The binder covered a patch of the bacterial excinuclease ABC subunit C formed mainly by two loops and the strand and helix residues that flank them. This surface offered hydrophobic side chains, exposed backbone groups and several charges. Nothing was tested at the bench: the structures and all effects on binding are a model's predictions.

Target sequence, possibly a single domain of the protein: MATSEHFFYVLECIDGSYYAGYTNDLERRLRVHNEGKGAKYTRGRLPVRYVYREMYETKREAMQAEYQFKTLNRSQKEQYIRKERTE

Starting minibinder, 94 residues: SEESISPEYLKEQGKKVHEMAKAGKPASEVRKKLHSVLARFQLRADDAQGVSEKEAAELAQKNIDKRLKRAKKDGISEKEAVRRFVELLYEELQ

A model of the two together, with the target as the first chain:
Amino acid sequence: MATSEHFFYVLECIDGSYYAGYTNDLERRLRVHNEGKGAKYTRGRLPVRYVYREMYETKREAMQAEYQFKTLNRSQKEQYIRKERTE
Amino acid sequence: SEESISPEYLKEQGKKVHEMAKAGKPASEVRKKLHSVLARFQLRADDAQGVSEKEAAELAQKNIDKRLKRAKKDGISEKEAVRRFVELLYEELQ
């Protein structure tokens, strides 16, 4: 039985805003968003691109990271992305 | 406007607006073309969702305005902000 991956991710939308989410498949999730089949927020702000992604051992941990990110203001979000961004 | 949403058409239109920006065309001219390309991208992405051409154009304008407003807060001229937005969109379309 294959082990599931658990990703917290952040998209930058075309208007410069950020969208945070959870997925087990980063490539598929990005396609879903850019095909207009994702969340309502991103569907009106396409195209989108990843600016952050991080794998966690559990879904709960990944979703907790998503929740925490959503509480941050813009400056804090940018600092979060910059410190842990994969370059 | 007939093939205005195919991936190939959008790729070519992105290249065209990118070349306009590099050539130093006035920001207003580049911005108008940018709006057209982005609106078509939005319309293609929302085809299965039933978004109208009018709605796609309004979303594109709103998104351009927001990005340019953020750039202005960062002290970036309108011409430079438009050029950067065009580069971003061009890269996404390739």

One target loop carried Ile14 and Asp15, and the other Arg45, Leu46 and Pro47. The binder met them with its second, third and fourth helices. Each candidate carried one substitution and was compared with the baseline, the best design up to that point.

## Candidate 1: Gln49Tyr

Gln49Tyr, in helix 2, left predicted binding about the same. The glutamine had hydrogen-bonded to target Arg43, whereas the tyrosine rested against that residue. One kind of contact apparently compensated for the other, and the starting design remained the baseline.

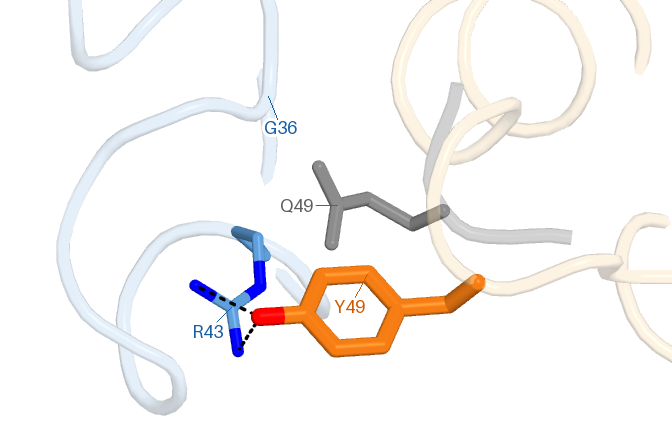
Gln49Tyr beside target Gly36 and Arg43, with the old side chain in gray, the new one in orange and target residues in blue. Throughout, dashed lines are the polar contacts of just the one model drawn; the description keeps to bonds found in a majority of the models.

## Candidate 2: Leu38Ile

Leu38Ile, also in helix 2, was predicted to improve binding and was carried forward. Both isomers packed against target Ile14, and binder Leu88 lost its contact with that residue. Branching nearer the backbone may have given a better fit, but the contacts alone did not explain the gain.

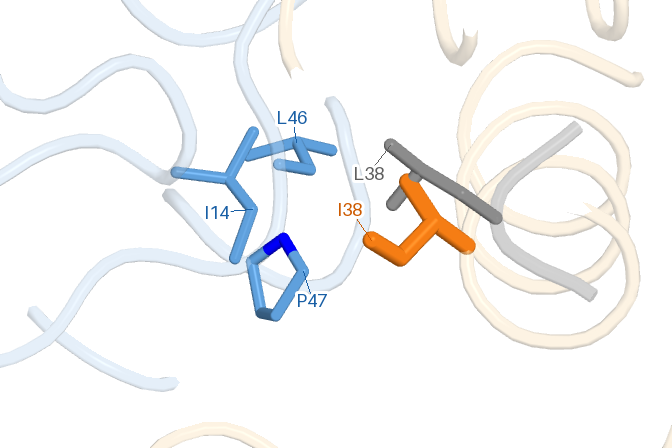
Leu38Ile with target Ile14, Leu46 and Pro47.

## Candidate 3: Asn63Lys

In helix 3, Asn63Lys scored far below the baseline. The asparagine had nestled against target Ile14, Asp15 and Arg45 while hydrogen-bonding to the backbone of Gly44. With lysine, the binder could not be placed reliably. A long, charged side chain probably fitted poorly where the two loops met.

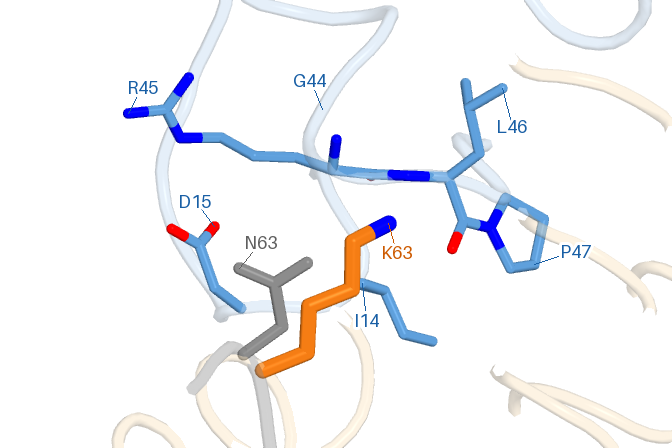
Asn63Lys laid onto the baseline pose, with target Ile14, Asp15 and Gly44 through Pro47.

## Candidate 4: Asn63His

Asn63His was predicted to impair binding greatly, and it too yielded no trustworthy complex. Histidine can form hydrogen bonds and is usually neutral, but its ring is bulkier than an amide. Together, the two replacements suggested that reaching the backbone of target Gly44 required asparagine's size and geometry.

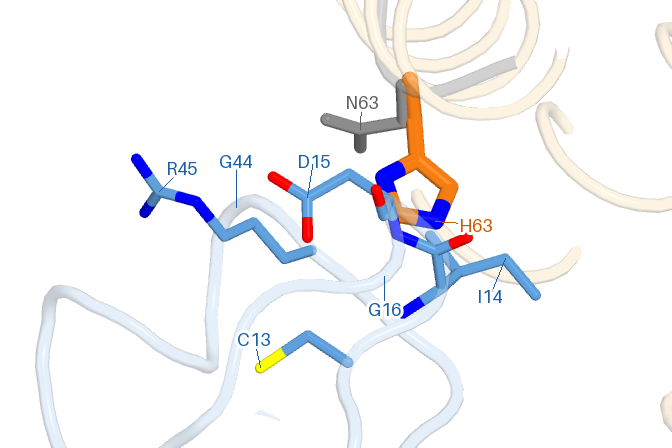
Asn63His superimposed on the baseline pose, with target Cys13 through Gly16, Gly44 and Arg45.

## Candidate 5: Arg70Trp

Arg70Trp, farther along helix 3, scored about level with the baseline and was not adopted. The arginine had lain against target Arg74, bringing like charges together. Tryptophan removed that pairing and covered target Gly16, Ser17 and Arg74, yet the broader contact brought no evident advantage.

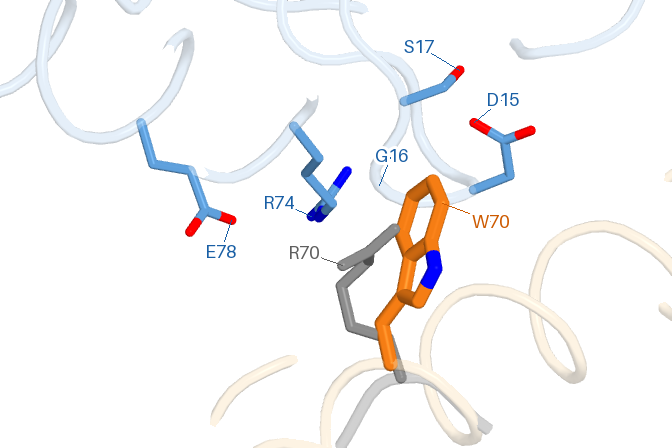
Arg70Trp among target Asp15, Gly16, Ser17, Arg74 and Glu78.

## Candidate 6: Leu59Asn

With Leu59Asn in helix 3, the design scored below the baseline. Leucine had only grazed target Gly44, and asparagine made no lasting contact, although binder Arg70 gained a hydrogen bond to the backbone of target Asp15. The cost may have arisen within the binder, since asparagine favors helices less than leucine does.

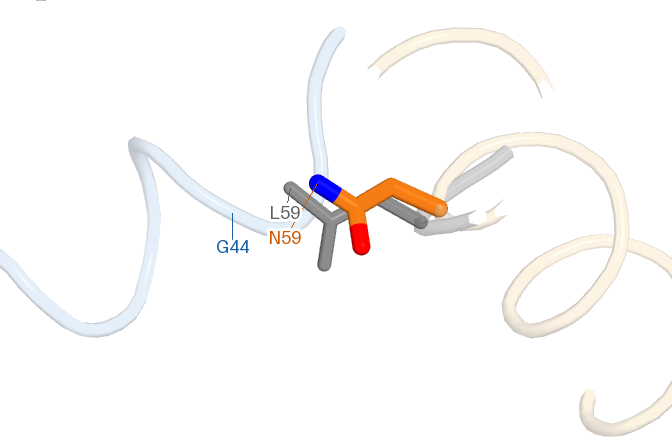
Leu59Asn near target Gly44.

## Candidate 7: Ala45Gln

The helix 2 substitution Ala45Gln was predicted to impair binding. Alanine had lightly brushed target Asn34, Glu35, Gly36 and Leu46. Glutamine hydrogen-bonded to the backbone of target Asn34 and Gly36, but binder Gln42 lost its bond to the backbone of target Arg43. The larger residue may have gained its contacts by disturbing a more valuable one.

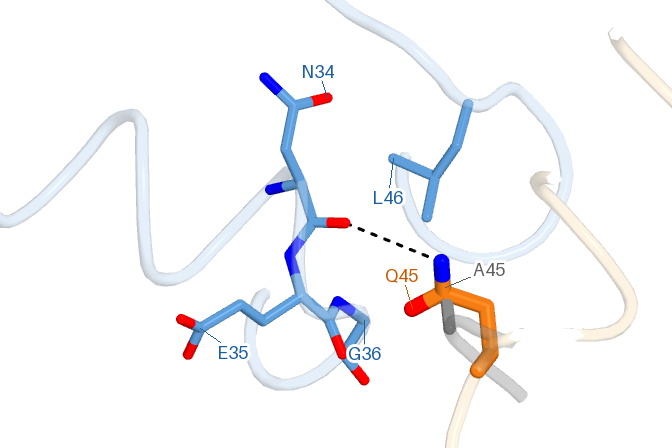
Ala45Gln with target Asn34, Glu35, Gly36 and Leu46.

## Candidate 8: Glu92Val

Glu92Val, in helix 4, scored above the baseline and was retained alongside Leu38Ile. In the baseline, glutamate had leaned on target Arg49 without forming a salt bridge. Valine kept that contact and also met target Pro47, whose nonpolar ring probably suited a small hydrophobic neighbor better than a carboxylate.

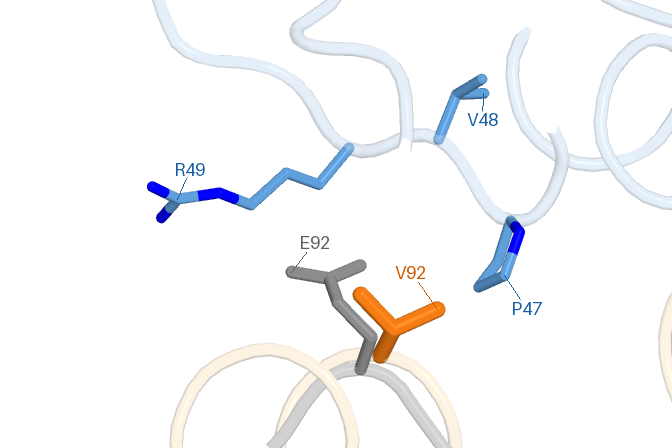
Glu92Val beside target Pro47, Val48 and Arg49.

## Candidate 9: Arg67Gln

Arg67Gln, in helix 3, was predicted to impair binding. Arginine had formed a salt bridge with target Glu12 and hydrogen bonds to the backbone of Cys13 and Ile14. Glutamine still touched target Asp15 but bonded to the backbone of Gly16 instead. New contacts from binder Leu59 and Arg70 apparently could not replace the arginine's network.

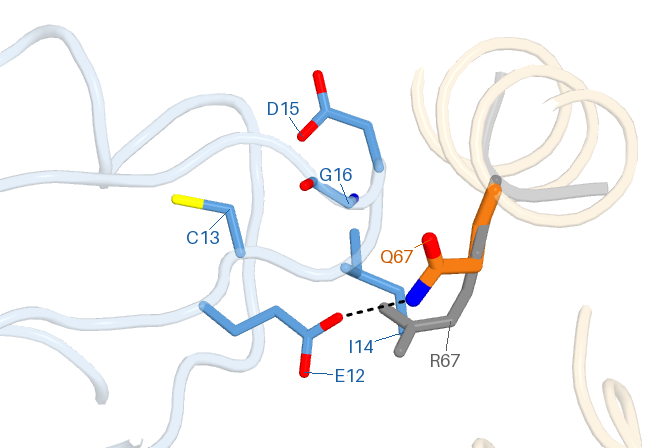
Arg67Gln with target Glu12 through Gly16.

## Candidate 10: Phe41Val

Predicted binding was essentially unchanged by Phe41Val, in helix 2, so phenylalanine stayed. Its ring had covered target Asn34, Leu46 and Pro47, and valine still reached the latter two. Binder Leu89 also gained contact with target Pro47, and binder Glu91 paired with target Arg49, perhaps offsetting the loss of the ring.

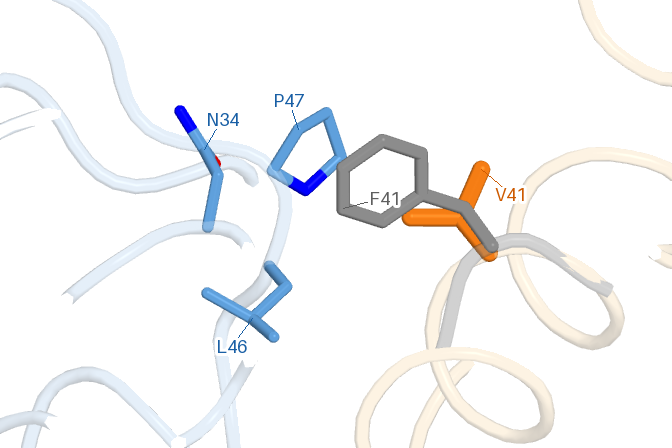
Phe41Val facing target Asn34, Leu46 and Pro47.

## Candidate 11: Arg67Glu

Arg67Glu scored far below the baseline, and no reliable binding arrangement emerged. The substitution put a negative charge where arginine had paired with target Glu12 and lain against Asp15. Repulsion from these acids, added to the loss of hydrogen-bond donors, would explain why glutamate fared worse than neutral glutamine.

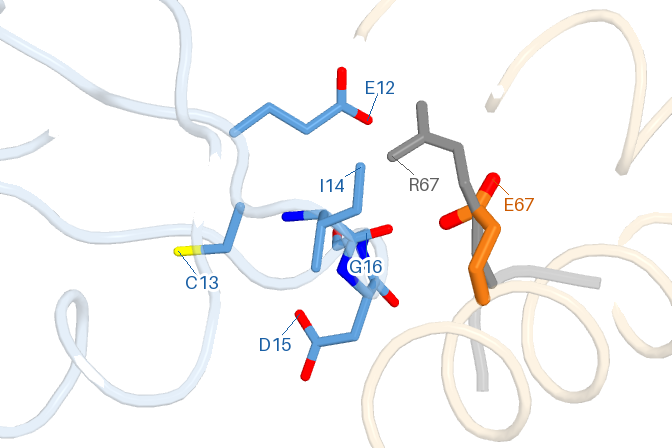
Arg67Glu laid onto the baseline pose, with target Glu12 through Gly16.

## Candidate 12: Phe41Ala

Phe41Ala was predicted to impair binding. Alanine lost target Asn34 and Leu46 and only skimmed Pro47. Binder Leu89 and Glu91 gained the same contacts as in the valine variant, so the difference probably lay in alanine being too small to cover the hydrophobic patch.

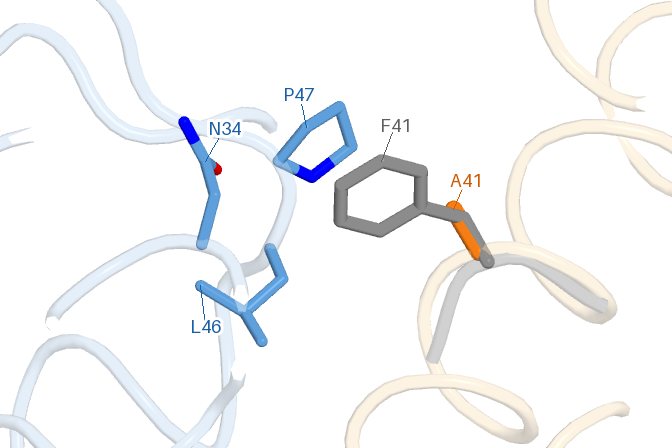
Phe41Ala with target Asn34, Leu46 and Pro47.

## Candidate 13: Gln42Met

The design carrying Gln42Met, in helix 2, scored below the baseline. Glutamine had hydrogen-bonded to the backbone of target Arg43 and Leu46 while touching Gly44 and Leu46. Methionine kept only the Gly44 contact, and contacts shifted at binder Arg70 and Val92. This stretch of backbone seemed to need a polar partner.

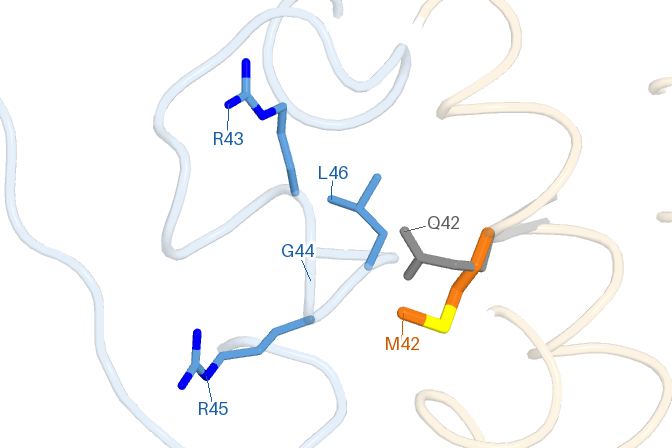
Gln42Met alongside target Arg43 through Leu46.

## Candidate 14: Asp46Glu

Asp46Glu, in helix 2, scored on a par with the baseline and was not kept. Aspartate had scarcely reached target Arg43, and the longer glutamate found no consistent partner. Binder Arg70 rearranged and binder Glu91 gained a salt bridge with target Arg49, without net benefit.

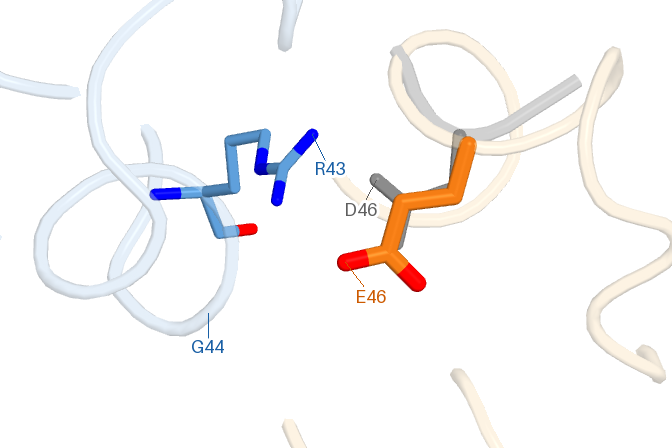
Asp46Glu near target Arg43 and Gly44.

## Candidate 15: Phe41Met

Phe41Met was predicted to impair binding severely. Methionine touched target Pro47 but not Asn34 or Leu46. Despite gains elsewhere, binder Gln42 lost its bond to the backbone of target Leu46, and binder Val92 lost target Arg49. Across the variants at position 41, covering both target Leu46 and Pro47 appeared to matter, and the secondary losses may explain why methionine fared worse than alanine.

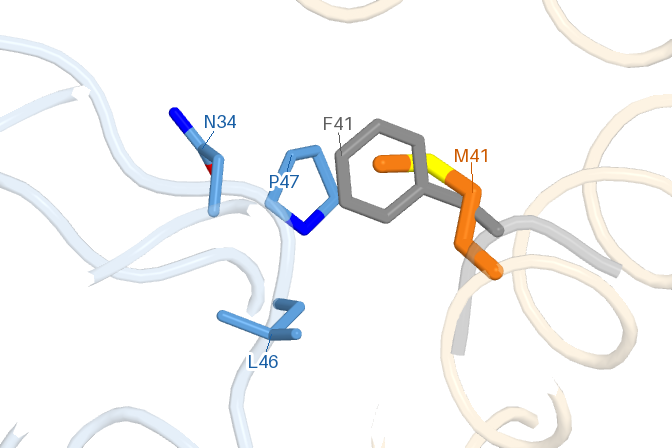
Phe41Met beside target Asn34, Leu46 and Pro47.

## Candidate 16: Phe85Met

Phe85Met, in helix 4, scored above the baseline and was carried forward. Both side chains rested on target Ile14, and the differences lay elsewhere. Binder Leu59 met target Gly44, binder Arg67 met target Gly16, and binder Arg70 bonded to the backbone of target Asp15, while binder Gln42, Asn63 and Arg67 gave up some contact. Flexible methionine may have let the helices settle more favorably, though no single contact explained the result.

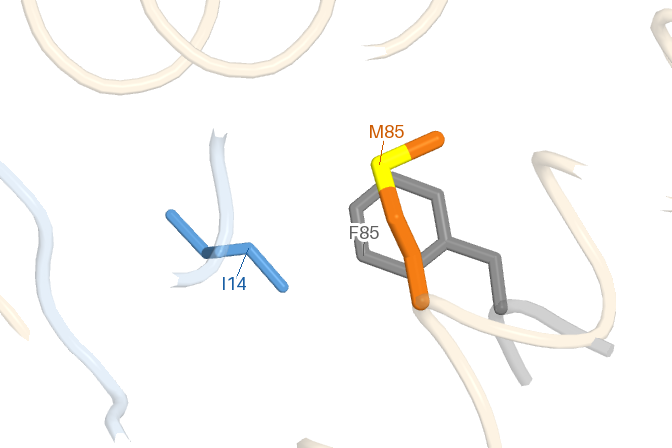
Phe85Met with target Ile14.

## Candidate 17: Arg70Ala

Arg70Ala made little difference to predicted binding, and the baseline was retained. Alanine gave up the backbone bond to target Asp15 and the packing against Gly16, Ser17 and Arg74, and binder Asp74 lost its salt bridge with target Arg74. Relief of repulsion between the arginines may have balanced these losses, although the similar result with tryptophan suggested that the position simply contributed little.

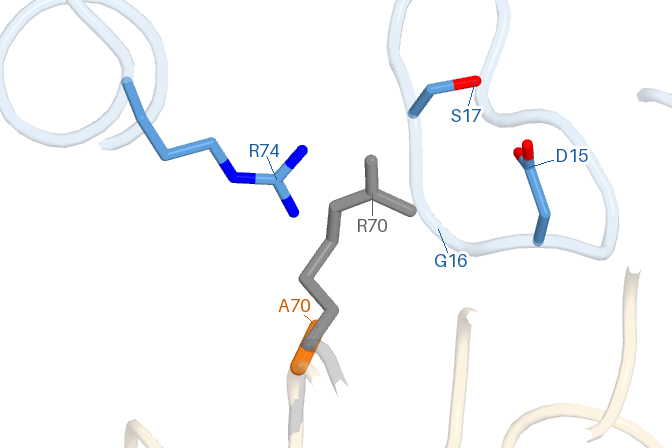
Arg70Ala with target Asp15, Gly16, Ser17 and Arg74.

## The resulting design

The best design combined Leu38Ile, Phe85Met and Glu92Val. It scored far above the starting design, and its interface was predicted with confidence.

Final sequence: SEESISPEYLKEQGKKVHEMAKAGKPASEVRKKLHSVIARFQLRADDAQGVSEKEAAELAQKNIDKRLKRAKKDGISEKEAVRRMVELLYEVLQ

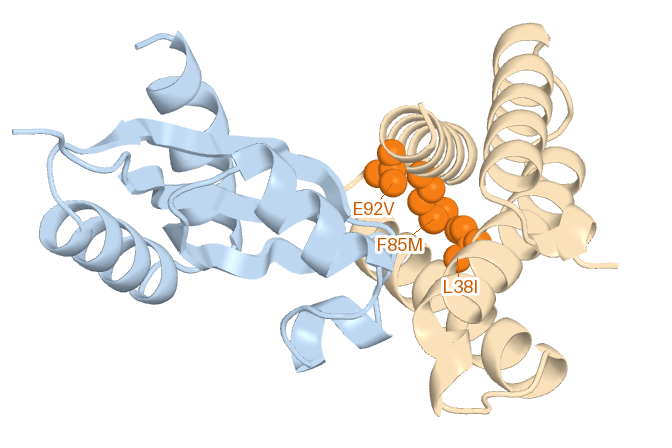
The final complex, with the target in pale blue, the binder in pale orange and the side chains from Leu38Ile, Phe85Met and Glu92Val as orange spheres.

The predictions favored hydrophobic cover for both target loops. Target Ile14 was best served by isoleucine at binder position 38 and methionine at 85, and target Pro47 by valine at 92. Binder position 41 needed a side chain that reached both target Leu46 and Pro47, as phenylalanine and valine did.

They also favored specific polar residues on the binder: Gln42 and Asn63 for the target backbone around Arg43 and Gly44, and Arg67 for target Glu12 and the neighboring backbone. Binder positions 46, 49 and 70 tolerated the replacements tried. The changes to avoid in the binder, by these predictions, were larger residues at 63, loss or reversal of charge at 67, loss of the amide at 42, alanine or methionine at 41, glutamine in place of the small Ala45, and asparagine in place of Leu59.